Substitutions in an antibody against a DUF493 protein

The target was a DUF493 domain-containing protein from Bacteroidota: MEPSQFRDLLNENNAWPSVYMFKFICPSDASTIAEVKGLFQGEISDLVMRDSSNGNYVSITIKTRVHDAGEVITYYEKASHIKGLMAL

The starting antibody Fv, numbered sequentially along each chain, was: VH: QVQLQQSGPEDVKPGASVKISCKASGYSSLFFFSRWNWVKQSPGKGLEWLAHIPSRGPAYYNPSLKSRATLTVDKSSSTVYLELRSLTSEDSSVYYCARTMHFVSMHGMAYWGQGTTVTVSS VL: DIVMTQTPSSLPVSLGDQASISCRSSQSVELFEDFHFLEWYLQKPGQSPKLLIYKASNGYSGVPDRFSGSGSGTDFTLKISRVEAEDLGIYYCFQSVNELPTFGAGTKLELK

Modelled complex:
Amino acid sequence: MEPSQFRDLLNENNAWPSVYMFKFICPSDASTIAEVKGLFQGEISDLVMRDSSNGNYVSITIKTRVHDAGEVITYYEKASHIKGLMAL
Amino acid sequence: QVQLQQSGPEDVKPGASVKISCKASGYSSLFFFSRWNWVKQSPGKGLEWLAHIPSRGPAYYNPSLKSRATLTVDKSSSTVYLELRSLTSEDSSVYYCARTMHFVSMHGMAYWGQGTTVTVSS
Amino acid sequence: DIVMTQTPSSLPVSLGDQASISCRSSQSVELFEDFHFLEWYLQKPGQSPKLLIYKASNGYSGVPDRFSGSGSGTDFTLKISRVEAEDLGIYYCFQSVNELPTFGAGTKLELK
């Protein structure tokens, strides 16, 4: 999926501004978890973390207010530089 | 639409090296959470995952390669390379590149190249 | 290493039959209770593999509804409700839950 196609899907399925839910999976590593949280500095309205069954991974669910599709894409772009991170 | 175009067939002798390319078209360099993969298929055999390289970070290799392989990415041309060294007849196979996406509901190797045949013969 | 065991190795069918292919992993491929890094691929003769199913049960875009995936933990099944000629080929299950992704050995779906 191209970024422009993703922007169109975001606009078709959301009214802005809104609370958007981000879901990530990363290695169970304190510095990696801190990097993910740091992307959202003070913007988080809800945060849930769950350990994987074997303890090697963490799922991180973050809800934050966003003003448009561009802001969502910017969060994903910044998150994509975090080593070992997957987005759901 | 993403298309992966691989380099053409290679006929080489034992001990040589090959460098196979895989170029993505219709793909933005800004596309998130993607990985390049290489998959091997020997004649009449199944599929074997060889390696991947994420958009950021080091490549990961199947130990069966015994450090004979190197993945590199040229971001400016959206091309990944697999270099395979010290070839033997056991390396005669079709080599596929594929792109994995771990993004929203998109997982798995959704995009595949056409394959590159490598023949190692004395 | 996670070993993926597919059964049967060959599955002869008539067109219109229901087909069922099993994939069992030597270790759990469930990362979370609702996440399975388990995929199914079809390779037709002379073609590259194609993604059919991801996350054990999700059909990839454009895959016909007659294909369905199920299972959890270590035991997974791909079902084809009515086999068509275009479904013939070799099916592979694939796990990517750890640092060494692995394919099953394949199941050949072929005409009787």
């Amino acid at each position: 999926m191209e970024p422009s196609q993703f922007r169109d899907l975001l606009n078709e399925n959301n009214a802005w501004p809104s609370v958007y839910m981000f879901k990530f999976i990363c290695p169970s590593d304190a510095s990696t978890i801190a990097e993910v949280k740091g992307l959202f500095q003070g913007e988080i309205s809800d945060l849930v973390m769950r350990d994987s069954s074997n303890g090697n991974y963490v799922s991180i669910t973050i809800k934050t207010r966003v003003h448009d599709a561009g802001e969502v894409i910017t969060y994903y772009e910044k998150a994509s530089h975090i080593k070992g991170l997957m987005a759901l | 639409q993403v298309q992966l175009q691989q380099s053409g067939p290679e006929d080489v002798k034992p001990g040589a090296s090959v460098k196979i390319s895989c170029k993505a078209s219709g793909y933005s360099s800004l596309f998130f959470f993607s990985r390049w993969n290489w998959v091997k298929q020997s004649p009449g055999k199944g599929l074997e995952w060889l390696a991947h390289i994420p958009s950021r970070g080091p490549a990961y290799y199947n130990p069966s390669l015994k450090s004979r392989a190197t993945l590199t990415v040229d971001k400016s041309s959206s091309t990944v390379y697999l270099e395979l060294r010290s070839l033997t007849s056991e390396d005669s196979s079709v080599y596929y590149c594929a792109r994995t996406m771990h993004f929203v509901s998109m997982h798995g190797m959704a995009y595949w190249g056409q394959g590159t045949t490598v023949t190692v013969s004395s | 290493d996670i070993v993926m065991t597919q059964t049967p190795s060959s599955l002869p069918v008539s067109l219109g039959d229901q087909a069922s292919i099993s994939c069992r992993s030597s270790q759990s491929v469930e990362l979370f209770e609702d996440f399975h890094f388990l995929e199914w691929y079809l390779q037709k003769p002379g073609q590259s593999p194609k993604l059919l199913i991801y996350k054990a049960s999700n059909g990839y875009s454009g895959v016909p509804d007659r294909f369905s995936g199920s299972g959890s933990g270590t035991d997974f099944t791909l079902k084809i409700s009515r086999v068509e000629a275009e479904d013939l080929g070799i099916y592979y299950c694939f796990q990517s839950v750890n640092e060494l992704p692995t394919f099953g050995a394949g199941t050949k779906l072929e005409l009787k």

Every structure here was computed, and every effect on binding was judged from those models rather than measured.

The first candidate, heavy Y27R/S28F, ranked about level with the starting design, which remained the reference. In CDR-H1, heavy Tyr27 had grazed target Glu2, and heavy Ser28 had rested against target Pro3. The new complex could not be modelled reliably, so what the replacements touched was unknown.

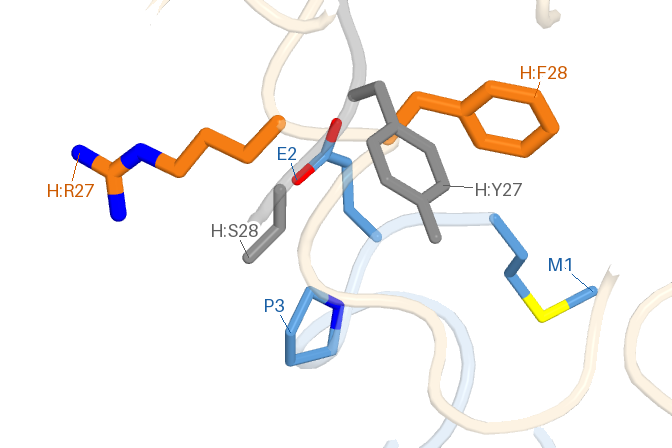
Heavy Y27R/S28F is shown near target Met1, Glu2 and Pro3, with old side chains gray, new ones orange and target residues blue. These views use one predicted model apiece and draw its polar contacts as dashes; the text follows the consensus of the predictions, so the two can differ.

Next came heavy F33L/Y111L with light F32H, which ranked lower. Heavy Phe33 had covered target Tyr76, Ala79 and Ser80 on a helix, along with the loop from Leu85 to Ala87. Light Phe32 had lain across the target's strands around Ile25 and Val58, while heavy Tyr111 only brushed target Met1. No dependable pose emerged. Giving up broad phenyl rings was a plausible cost, though no substitution could be singled out.

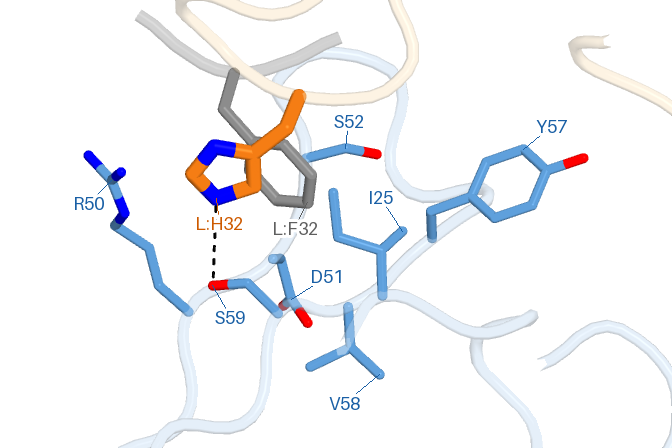
Light F32H is shown among target Ile25, Asp51, Ser52 and Val58.

Heavy F31S with light F32M was predicted to be harmless, but was not kept. Heavy Phe31 had touched target Met1, whereas serine found no lasting partner. Light Met32 still reached target Ile25, Ser52 and Ser59 but let go of Asp51 and Val58, and light Leu31 lost its backbone hydrogen bond to target Ser53. A flexible hydrophobic side chain apparently sufficed in this setting.

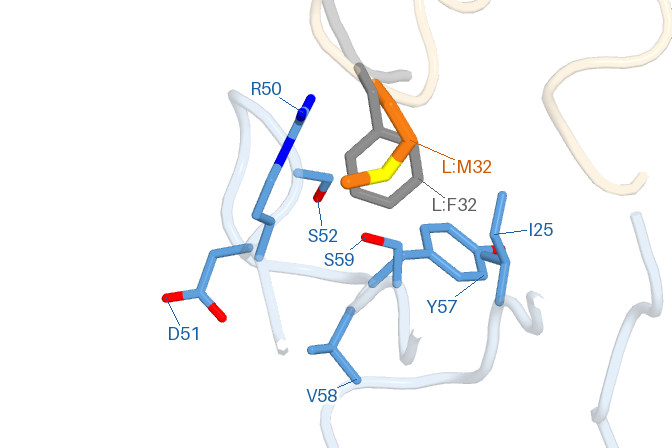
Light F32M is shown beside target Ile25, Ser52 and Ser59.

Heavy S34Y with light S96N was predicted to boost binding greatly, and became the reference. Neither serine had made a steady contact with the target, nor did light Asn96. Heavy Tyr34, however, reached from CDR-H1 to hydrogen-bond with target Glu2. Heavy Phe32 also gained target Pro3, and heavy Ser55 bonded to the backbone of target Ser80. Carrying a hydroxyl farther out seemed the likeliest explanation, although the tyrosine was never tested alone.

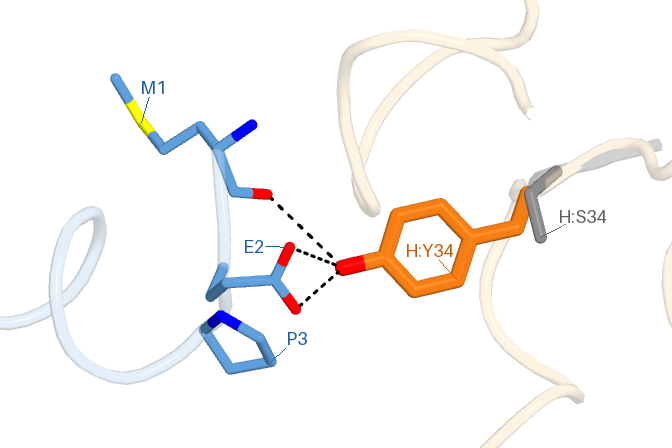
Heavy S34Y is shown with target Met1, Glu2 and Pro3.

Heavy P58V/H102R ranked far lower than this new reference. Heavy Pro58 in CDR-H2 had leaned on target Lys83, and heavy His102 in CDR-H3 on target Met1. Both compact rings were replaced at once, and without a trustworthy pose the contacts could not show which mattered.

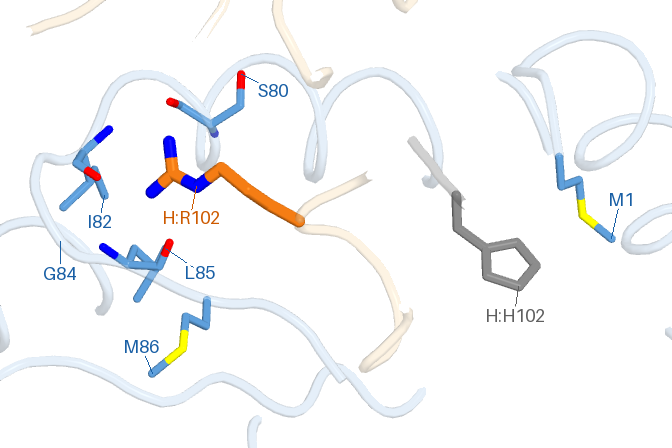
Heavy H102R, laid onto the earlier design's pose, is shown near target Met1, Ser80, Leu85 and Met86.

Combining heavy R56S with light F32M was predicted to impair binding severely. Heavy Arg56 had lain against target His81 and hydrogen-bonded to it, while light Phe32 had spread over the strand patch, now including target Tyr57. The candidate could not be placed with confidence. Since the methionine had been tolerated earlier, the loss could have reflected the serine, the pairing or the changed reference.

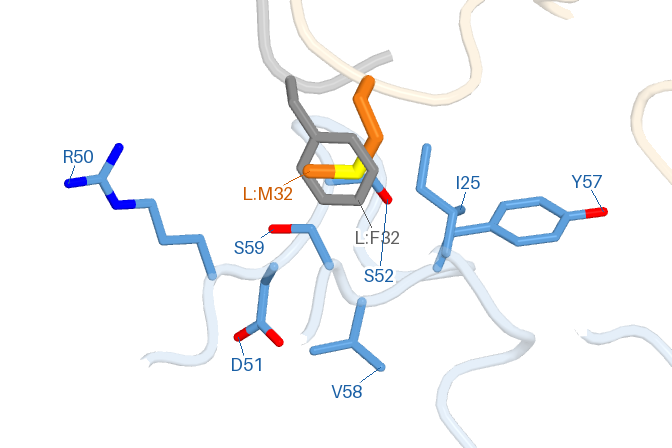
Light F32M is shown against target Ile25, Tyr57, Val58 and Ser59.

Heavy P54N, also paired with light F32M, ranked far lower and gave no reliable pose. Heavy Pro54 had no steady target contact, though its rigidity may have shaped CDR-H2. The recurrence of light Met32 suggested another possibility, that this reference depended on the flat phenyl ring more than the starting design had.

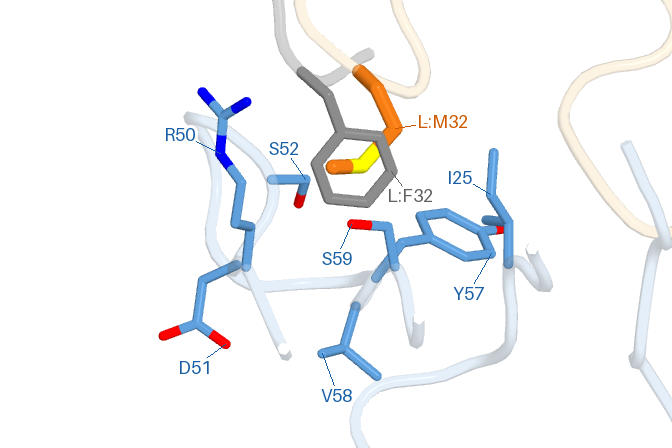
Light F32M is shown with target Ile25, Arg50, Asp51 and Tyr57.

Heavy H102R/S105D was predicted to diminish binding. Where heavy His102 had touched target Met1, arginine met target Met86 and made a backbone hydrogen bond with Ala87. Heavy Ser105 had skimmed that alanine, but aspartate held nothing steadily. The pose shifted, and although heavy Arg56 gained a salt bridge to target Glu77, heavy Tyr34 lost its bond to target Glu2. New charges may have been poorly suited to this largely nonpolar stretch of the target.

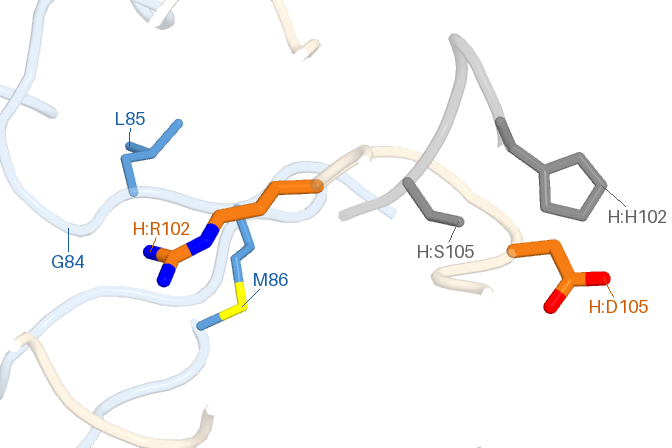
Heavy H102R/S105D is shown near target Gly84, Leu85 and Met86, with the old binder laid onto the new pose.

The candidate carrying heavy Y27A and light F35Y ranked lower. Alanine gave up the packing of heavy Tyr27 against target Glu2. Light Tyr35 kept the phenylalanine's contact with target Leu88 but not with Lys23. Heavy Phe32 also lost target Pro3 and Ile73, so removing a large side chain may have loosened CDR-H1, although the added light-chain hydroxyl could have contributed.

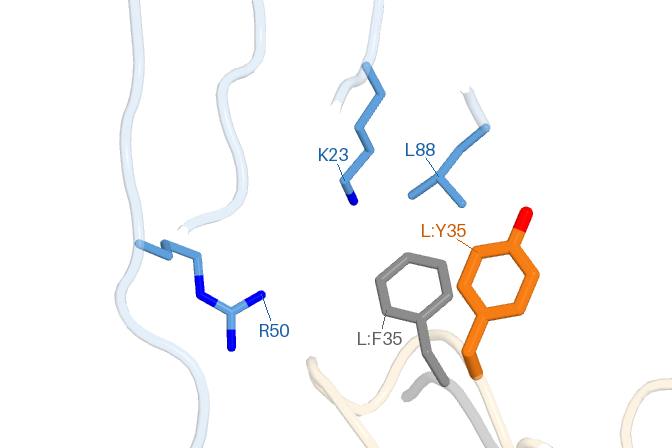
Light F35Y is shown beside target Lys23, Arg50 and Leu88.

Heavy M101F with light L31A was predicted to be very harmful. Heavy Met101 had bonded backbone to backbone with target Met1, and light Leu31 had sat against target Tyr57. A rigid ring might have crowded the first site, and alanine might have left the second uncovered, but the model was too uncertain to confirm either idea.

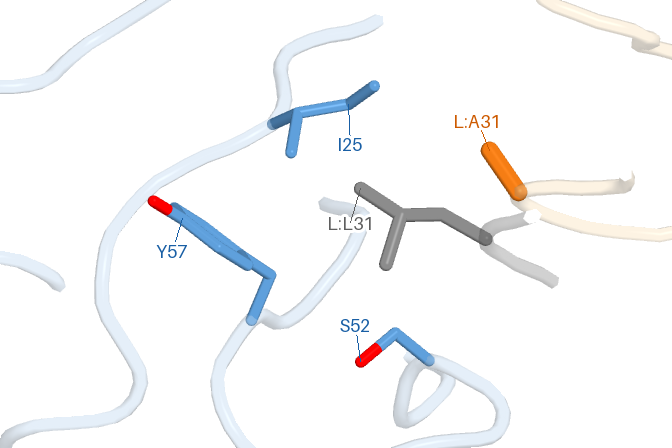
Light L31A is shown near target Ile25, Ser52 and Tyr57.

Heavy R56S/M101S/V104L ranked far higher and took over as the reference. Heavy Ser56 stayed against target His81 and traded the arginine's hydrogen bond for one to the backbone of target Ser80. Heavy Ser101 preserved the backbone bond to target Met1, which needed no long side chain. Heavy Leu104, a carbon larger than valine, kept target Tyr76 and added Ala87. Next door, heavy Ser105 settled onto target Met86 and hydrogen-bonded to the Ala87 backbone.

Together these changes seemed to seat CDR-H3 more snugly along the target's C-terminal loop, though the credit could not be divided. Heavy R56S had earlier been part of a large loss, so its context evidently mattered.

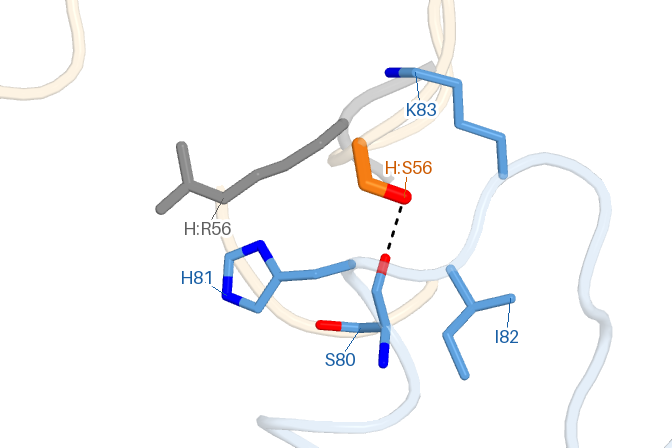
Heavy R56S is shown with target Ser80, His81, Ile82 and Lys83.

Heavy F32G/L104A was predicted to diminish binding sharply. Heavy Phe32 had spanned target Pro3 and the helix residues Ile73, Tyr76 and Glu77, whereas glycine merely grazed Ser80. Heavy Ala104 touched target Leu88 instead of Tyr76 and Ala87. Heavy Phe103 also lost its backbone bond to target Met1 and its packing on Pro3 and Ile73, suggesting that the missing hydrophobic bulk had supported its neighbours too.

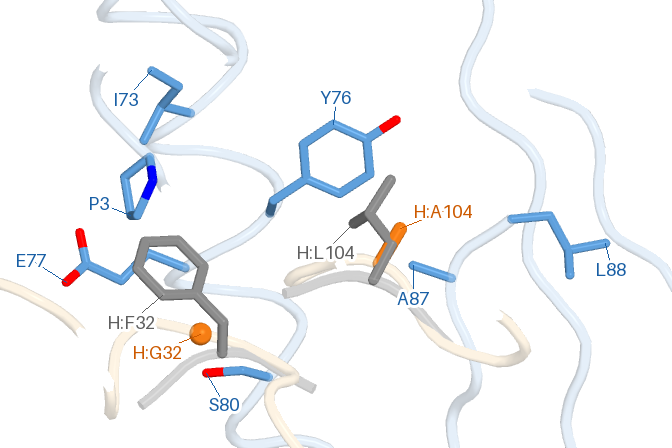
Heavy F32G/L104A is shown among target Pro3, Ile73, Tyr76, Ser80, Ala87 and Leu88.

With heavy S55L/S56N/Y111F, predicted binding was essentially unchanged, and the reference stood. Heavy Leu55 lost the serine's faint touch on target Ser80. Heavy Asn56 remained against target His81 without the bond to Ser80, and heavy position 111 made no steady contact either way. This edge of CDR-H2 appeared fairly tolerant.

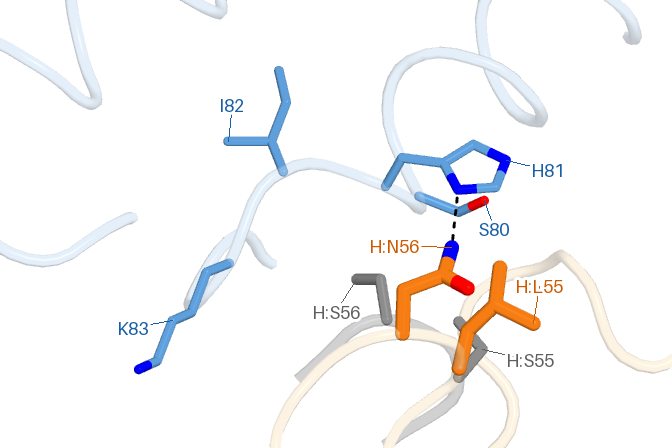
Heavy S55L/S56N is shown beside target Ser80, His81 and Lys83.

Heavy H102R/L104F ranked far lower and yielded no credible pose. Heavy His102 had rested on target Met1, and heavy Leu104 had fitted against target Tyr76 and Ala87, where phenylalanine may have been too bulky. Every candidate with heavy Arg102 had also lost ground, which cast suspicion on it, although it never appeared alone.

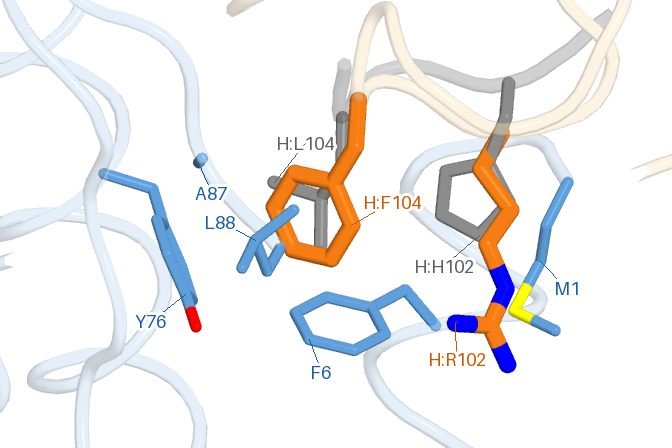
Heavy H102R/L104F is shown with target Met1, Phe6, Tyr76 and Ala87.

Heavy R99P/S101K was predicted to impair binding greatly. Heavy Arg99 had formed a salt bridge with target Glu2, and heavy Ser101 a backbone bond with target Met1. Neither replacement engaged the target steadily, and the pose moved, drawing heavy Phe33 off target Ala79 and Ser80. Proline removed a complementary charge and may have bent CDR-H3, and the nearby lysine did not restore the bridge.

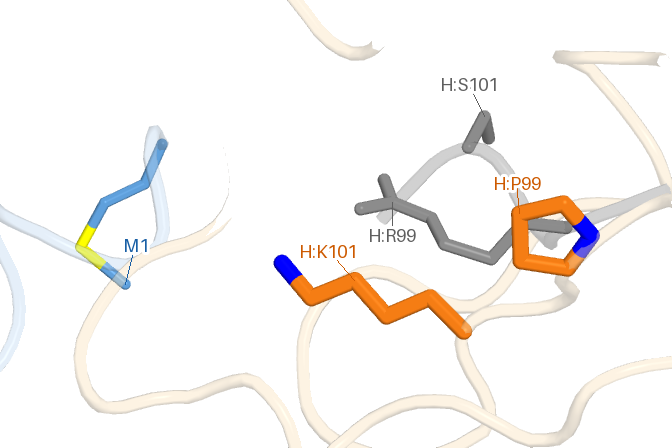
Heavy R99P/S101K is shown near target Met1, with the old binder laid onto the new pose.

Heavy P58V with light V97I was predicted to improve binding and was carried forward. Heavy Val58 only brushed target Lys83, where proline had packed. In CDR-L3, light Val97 had scarcely reached target Tyr57, but isoleucine hydrogen-bonded to it through its own backbone. Light Phe35 gained target Ile25, while light Leu31 lost its backbone bond to target Ser53. A small resettling of the light loops may have explained the gain. The result also pointed to heavy H102R as the likelier problem in the earlier pairing with P58V.

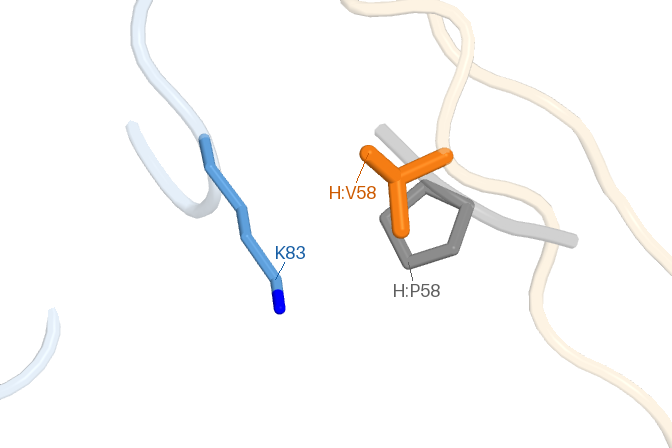
Heavy P58V is shown beside target Lys83.

That candidate was the best overall and ranked far higher than the start. It carried heavy S34Y/R56S/P58V/M101S/V104L and light S96N/V97I, and its interface was predicted with confidence.

Its sequence was: VH: QVQLQQSGPEDVKPGASVKISCKASGYSSLFFFYRWNWVKQSPGKGLEWLAHIPSSGVAYYNPSLKSRATLTVDKSSSTVYLELRSLTSEDSSVYYCARTSHFLSMHGMAYWGQGTTVTVSS VL: DIVMTQTPSSLPVSLGDQASISCRSSQSVELFEDFHFLEWYLQKPGQSPKLLIYKASNGYSGVPDRFSGSGSGTDFTLKISRVEAEDLGIYYCFQNINELPTFGAGTKLELK

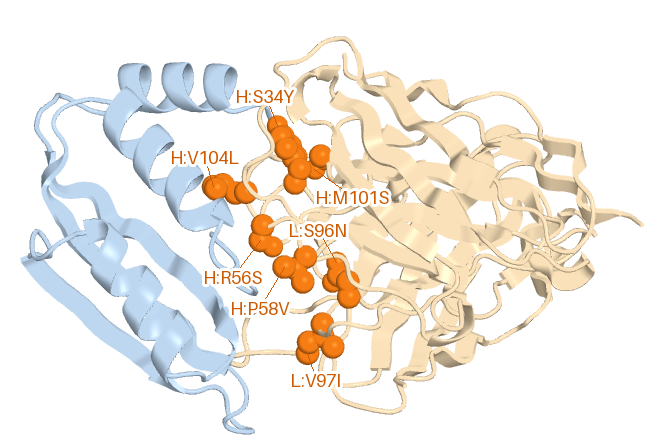
The whole final complex is shown with the target pale blue, the binder pale orange and side chains that differ from the start as orange spheres.

So what did this target want from a binder? The predictions favored a hydrophobic centre, with heavy Phe32, Phe33 and Phe103 gathered on the helix around target Tyr76 and a medium aliphatic side chain, such as leucine, at heavy 104. At target Met1 and Glu2 they favored polar partners: the long hydrogen-bonding reach of heavy Tyr34, the positive charge of heavy Arg99 and the backbone of CDR-H3. Small serines suited heavy 101 and 105, where the backbones met. On the light chain, Leu31 and an aromatic Phe32 covered the target's strands, the Ile97 backbone held target Tyr57, and Phe35 and Phe37 met target Leu88 and Met86.

The predictions allowed some freedom at heavy 55 and 56. Always in combination with other changes, they disfavored shrinking the central phenylalanines, placing alanine or phenylalanine at heavy 104, replacing heavy Arg99 with proline, and adding charge at heavy 101, 102 or 105.